# Mutating a nanobody against a Rhodobacterales monooxygenase

The target is an antibiotic biosynthesis monooxygenase from Rhodobacterales: MYVVTVSLTAVAGRAAELRAVLAENAARSVADEPGCRRFDVCETEGAPGRFFLYELYDDRAAFDSHLATPHYAVFRDRSAALVQDKEVQTHVLDPR

The starting binder is a 126-residue nanobody: DVQLVESGGGLVQAGGSLRVSCAASGRIFSDYTMGWFRQAPGKEREFVAAITLLFGDTYYADSVKGRFTISRDSAKNTVYLQMNSLKPEDTAVYYCAAGPYLPGPDAIRPEEYDYWGQGTQVTVSS

Structure prediction before any mutation:
Amino acid sequence: MYVVTVSLTAVAGRAAELRAVLAENAARSVADEPGCRRFDVCETEGAPGRFFLYELYDDRAAFDSHLATPHYAVFRDRSAALVQDKEVQTHVLDPR
Amino acid sequence: DVQLVESGGGLVQAGGSLRVSCAASGRIFSDYTMGWFRQAPGKEREFVAAITLLFGDTYYADSVKGRFTISRDSAKNTVYLQMNSLKPEDTAVYYCAAGPYLPGPDAIRPEEYDYWGQGTQVTVSS
């Protein structure tokens, strides 16, 4: 399985907006993408506006498909002004 | 939010080589795609090459395959286009562009890119 981790920092004063668009994208991803197995949105305790995403896909192709979805396009457009910083990493899940 | 500055353009003789650079600053995220487009006078802007920042995947227009190489230096937030075996028809303003993750077919469409540089002139004399 294929894991994507994302660290995001919201623009000052925009954390609640970013939370809402992240939650919608996460819900749509799990509901509408057969290749998306898990999409967790975490808020860093004690650090308002800092988020961590754990995303689990069947494979790299399923992640590529996620990036081509209409709900990802909506998320991209709505989050463009809300994100101060973003780091994306990819991993292969140890099969257990 | 993202600024792109091209450099390295100039005049070169046919058969020669030139390397153009695109320095990116601001909110360039690790899942972006960066591309090169070009526009000759009186023609539409056309795709040249693209590289995805997350995977390093590269895409080329057929007209430049084997002659041009796109690469990046992640430490400097800089993308390069090495242009070899230049022809007079390569004469154009070369634009750097940046946008979201764009696999293959999406990377050739200029409307998918959110940020554009000012362009750098490349002139290939016969």

The target site has a helical part, including Arg60, Phe63, Leu67, Ala68, Arg76 and Asp77, and a largely extended stretch from Val83 to Thr90. Both mix hydrophobic and charged side chains. Numbering is sequential along each chain rather than following an antibody scheme.

All structures and binding effects described here are computed, not measured. The starting nanobody cannot be placed on the target with confidence.

## Variant 1: F55L

F55L makes predicted binding stronger. The binder now adopts a defined position, with Leu55 in CDR2 resting against the target's Arg60 and Phe63. The smaller, branched side chain may fit this helical surface better than a rigid ring. The mutation is kept.

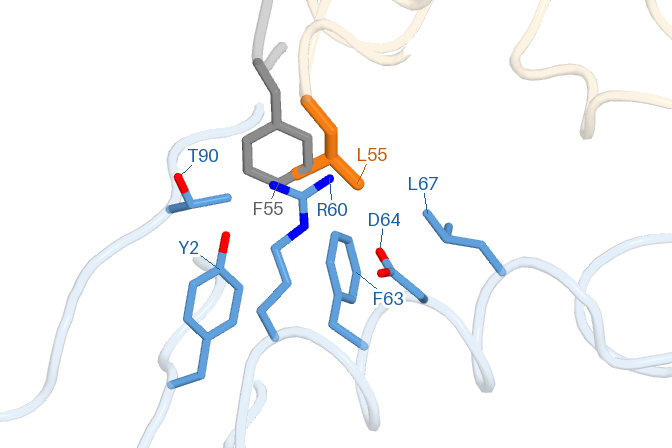
F55L, with the old side chain in gray, the new in orange, and target residues including Arg60 and Phe63 in blue. In every panel, a dashed line is a polar contact in that particular model; the discussion ignores those that don't recur across predictions.

## Variant 2: S30K

By the model's reckoning, the S30K variant is a weaker binder than the best design so far. Ser30 in CDR1 hydrogen-bonds to the backbone of target Val88, whereas with lysine the binder's placement becomes uncertain. Lysine is probably too long to make that close bond, and serine stays.

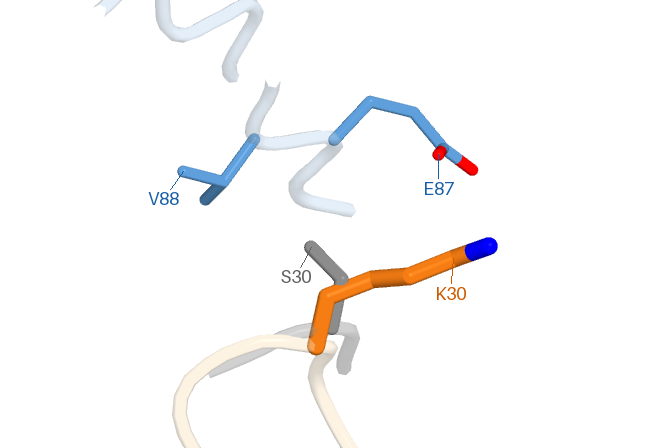
S30K beside target Glu87 and Val88.

## Variant 3: Y101H

Carrying Y101H, the binder is expected to attach about as firmly as before. Histidine preserves this CDR3 position's contact with target Leu67, although a backbone hydrogen bond to target Arg76 disappears. A smaller ring seems adequate, but the mutation is not adopted.

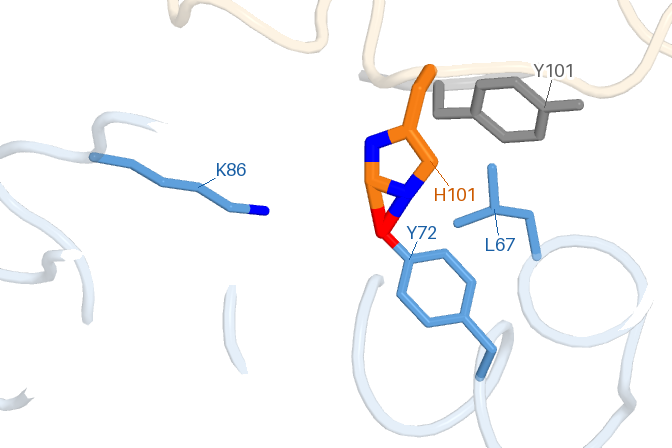
Y101H with target Leu67, Tyr72 and Lys86.

## Variant 4: S30N

S30N strengthens the modelled interaction with the target. Asn30 retains the hydrogen bond to the backbone of target Val88 and adds contact with neighbouring Glu87. Its amide appears to offer a little more reach while remaining compact enough to sit beside the strand. S30N is carried forward.

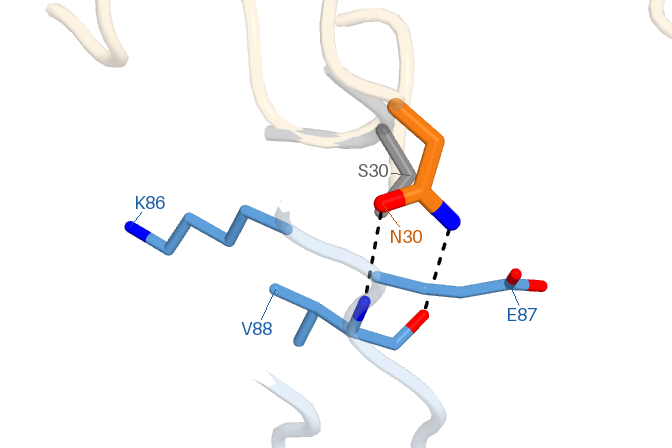
S30N alongside target Lys86, Glu87 and Val88.

## Variant 5: L54A

The L54A variant is predicted to bind far less strongly. Leu54 in CDR2 lies against target Phe63 and Val88, spanning helix and strand, and with alanine no reliable complex emerges. A lone methyl group presumably leaves this hydrophobic patch unfilled. Leucine is retained.

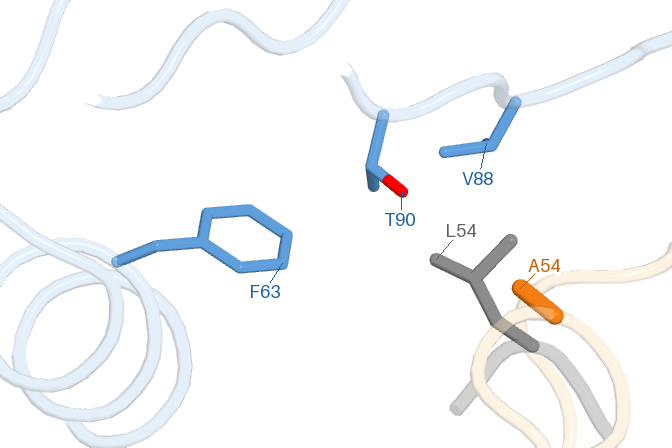
L54A with target Phe63, Val88 and Thr90.

## Variant 6: P105A

P105A makes essentially no difference to computed binding. Neither proline nor alanine at this CDR3 position touches the target consistently, and the loop apparently tolerates losing the ring. The design keeps proline.

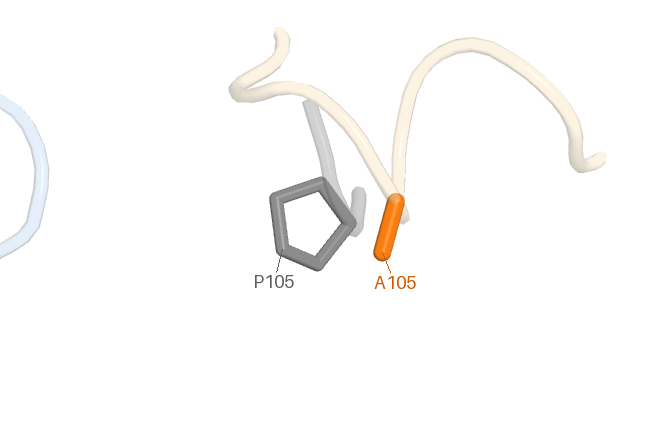
P105A, with no target residue near enough to be drawn.

## Variant 7: F29Q

The model rates the F29Q variant a weaker binder than the best design so far. Phe29 in CDR1 lies along target Val83, Gln84, Asp85 and Lys86, while glutamine reaches only Lys86. Even polar residues present backbone and aliphatic surface, which a broad ring probably covers better than a flexible amide. The mutation is discarded.

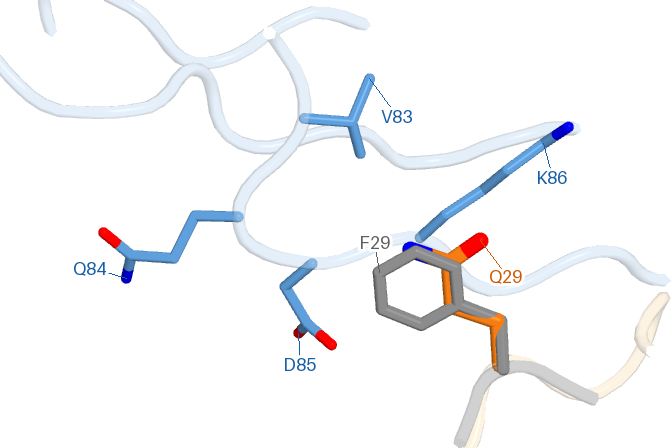
F29Q against target Val83, Gln84, Asp85 and Lys86.

## Variant 8: L102R

With L102R, the binder is predicted to attach more firmly. Leu102 in CDR3 only grazes target Arg76, whereas arginine settles against it despite their like charges. Arginines can stack, and nearby target Asp77, which forms a salt bridge with Arg102 in later models, may offset the repulsion. L102R joins the design.

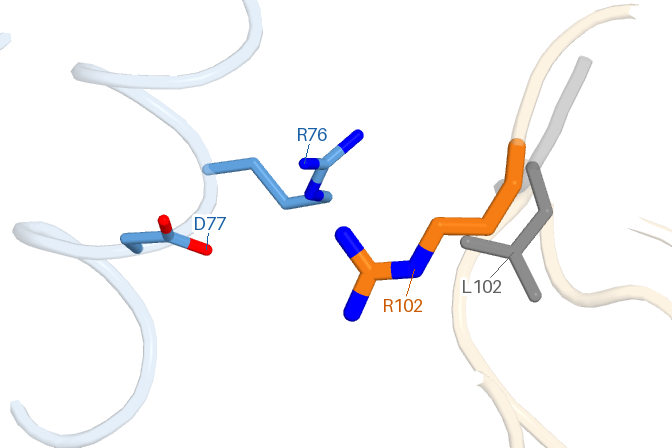
L102R near target Arg76 and Asp77.

## Variant 9: F29M

The predicted effect of F29M is a weaker interaction. Of the target stretch from Val83 to Lys86, methionine contacts only Lys86, and the binder's Leu54 also loses touch with target Thr90. Together with F29Q, this suggests that the ring's shape matters beyond hydrophobicity alone. Phe29 stays.

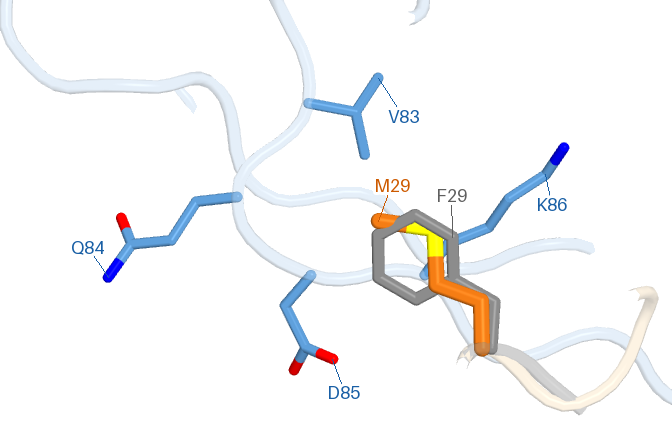
F29M beside target residues Val83 to Lys86.

## Variant 10: Y101F

The Y101F variant is expected to bind less strongly. Tyr101 rests on target Leu67, but phenylalanine gives up that contact and merely brushes target Arg76. Removing the hydroxyl may let the ring shift in this version of the loop. The variant is set aside.

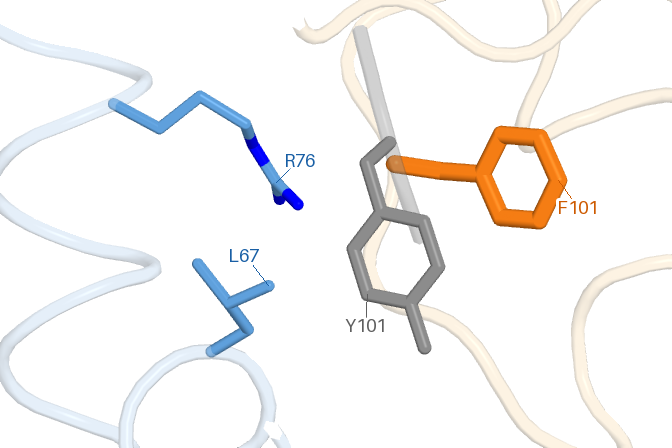
Y101F with target Leu67 and Arg76.

## Variant 11: N30H

N30H makes modelled binding much weaker. In the best design so far, Asn30 hydrogen-bonds to target Glu87 and to the backbone of Val88, against which it also packs. With histidine, the binder has no dependable placement. Like lysine, the ring may be too large for this close approach to the strand, and asparagine remains.

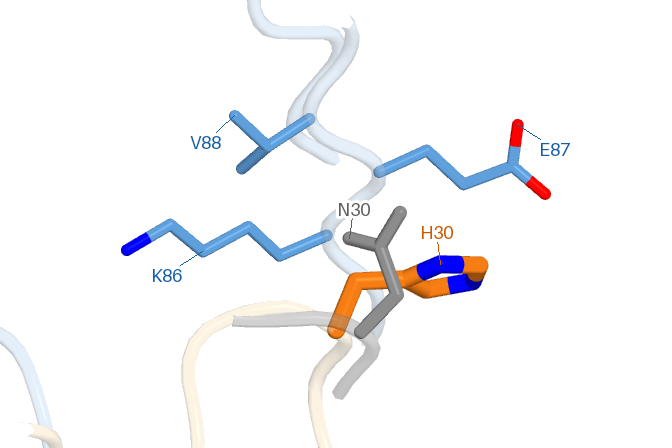
N30H next to target Lys86, Glu87 and Val88.

## Variant 12: Y101R

By the model's estimate, the Y101R variant is a far weaker binder than the best design so far. Tyrosine's contact with target Leu67 gives way to an uncertain complex. A flexible, charged side chain is probably a poor substitute for a ring on this hydrophobic spot. The mutation is dropped.

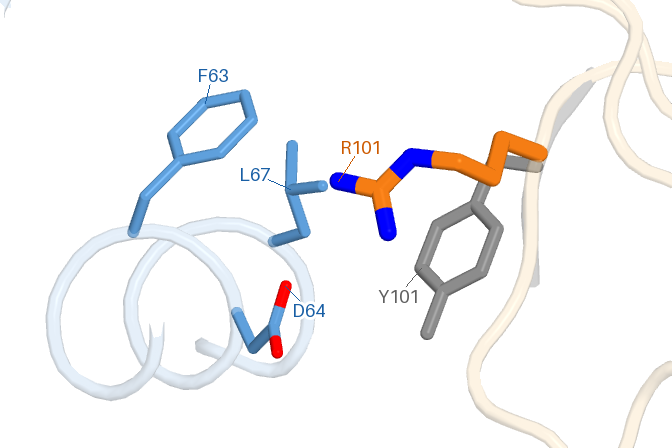
Y101R, laid onto the earlier design's pose, with target Phe63, Asp64 and Leu67.

## Variant 13: P103Y

Carrying P103Y, the binder is predicted to hold the target less firmly. Pro103 in CDR3 sits against target Ala68, whereas tyrosine meets Asp64 instead. In CDR1, Arg27 loses its salt bridge to target Asp85, and Asn30 its hydrogen bond to target Glu87. These distant losses suggest that the bulky replacement shifts the whole binder. Proline is kept.

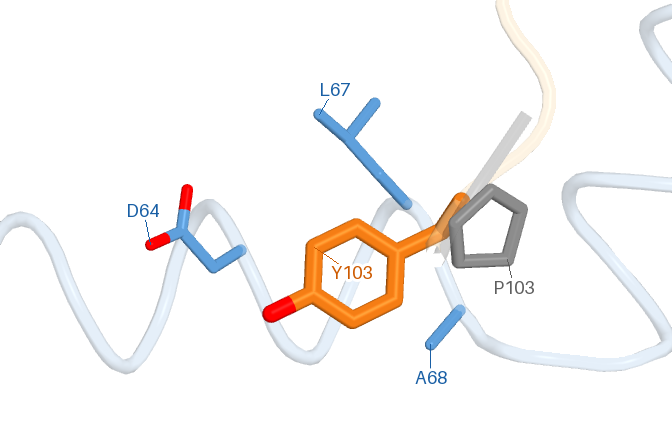
P103Y near target Asp64, Leu67 and Ala68.

## Variant 14: F29Q

F29Q, now made in the presence of Arg102, again weakens the computed interaction. Contact along target Val83 to Lys86 once more shrinks to Lys86 alone. The gain in CDR3 does not appear to make the CDR1 ring dispensable, and Phe29 remains.

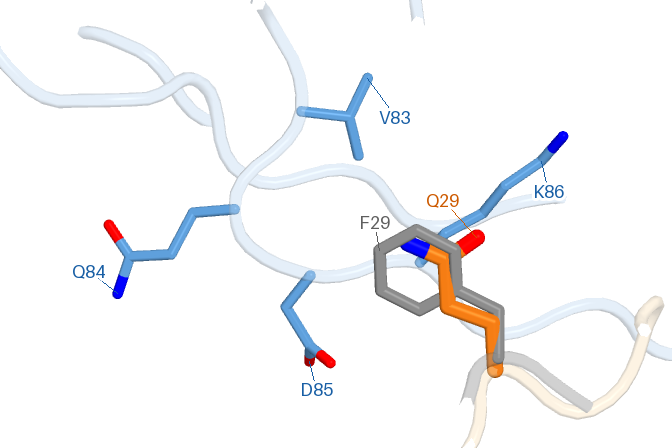
F29Q alongside the target stretch from Val83 to Lys86.

## Variant 15: T52N, Y101F and A107L

The variant combining T52N, Y101F and A107L is predicted to bind more strongly. Positions 52 in CDR2 and 107 in CDR3 make no lasting target contact before or after mutation, while Phe101 preserves the contact with target Leu67 that it lost when introduced alone.

The contacts do not explain the gain. Because Y101F alone is unfavourable, one or both accompanying mutations may help indirectly, perhaps through loop shape, but neither is tested separately. All three are carried forward.

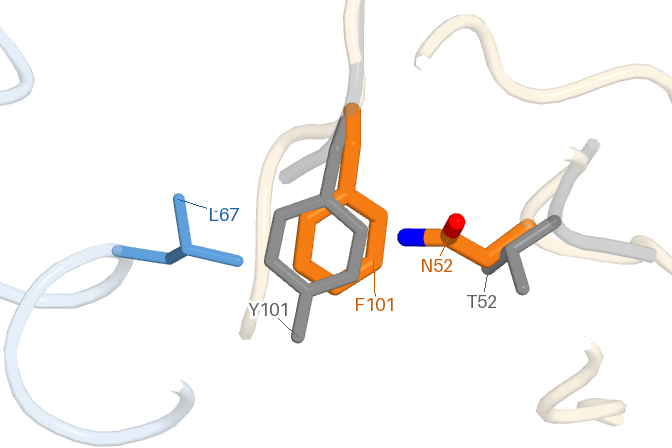
Y101F and T52N, with target Leu67.

## Variant 16: R102P

R102P makes predicted binding far weaker. Arg102 lies against target Arg76 and forms a salt bridge with Asp77, whereas proline keeps only a glancing contact with Arg76. Proline lacks both reach and charge, and may also distort the loop. Arginine is retained.

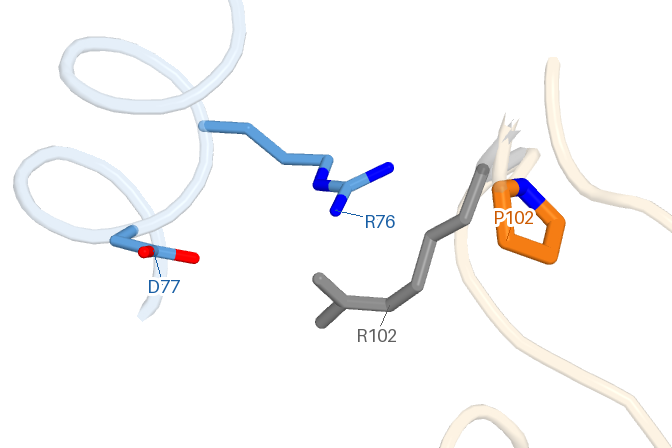
R102P beside target Arg76 and Asp77.

## The resulting design and the target's preferences

The best design overall is variant 15, which carries S30N, T52N, F55L, Y101F, L102R and A107L. It has a confidently modelled interface and is predicted to bind far better than the starting nanobody.

Its sequence is: DVQLVESGGGLVQAGGSLRVSCAASGRIFNDYTMGWFRQAPGKEREFVAAINLLLGDTYYADSVKGRFTISRDSAKNTVYLQMNSLKPEDTAVYYCAAGPFRPGPDLIRPEEYDYWGQGTQVTVSS

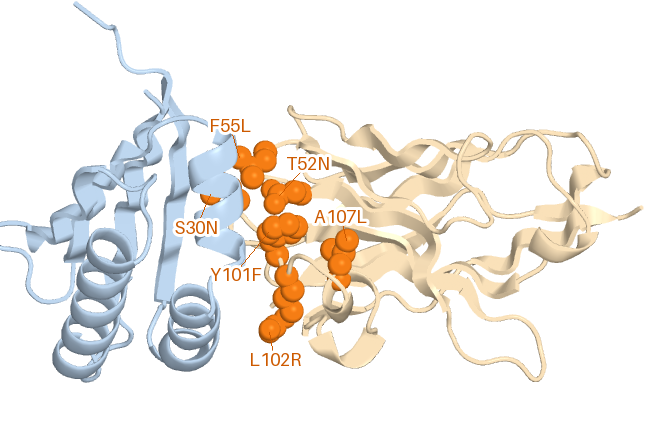
The final complex, with the target in pale blue, the binder in pale orange, and side chains that differ from the start as orange spheres.

Along the target's strand, the predictions favor a broad ring at binder position 29, where phenylalanine covers Val83 to Lys86, and a compact hydrogen-bonding residue at 30, where asparagine engages Glu87 and Val88. In CDR2 they favor leucine at both 54 and 55, around target Phe63.

On the helical side, they favor a ring at binder position 101 that stays against target Leu67, with the choice of ring depending on the surrounding sequence. Arginine suits position 102, opposite target Arg76 and Asp77, and proline suits 103, against Ala68. The binder's Arg27, Asp31 and Asp57 add modelled salt bridges to target Asp85, Lys86 and Arg60 respectively, although none of these positions is mutated here.

The predictions argue against flexible replacements for the ring at 29, lysine at 30 and tyrosine at 103. They argue most strongly against histidine at 30, alanine at 54, arginine at 101 and proline at 102.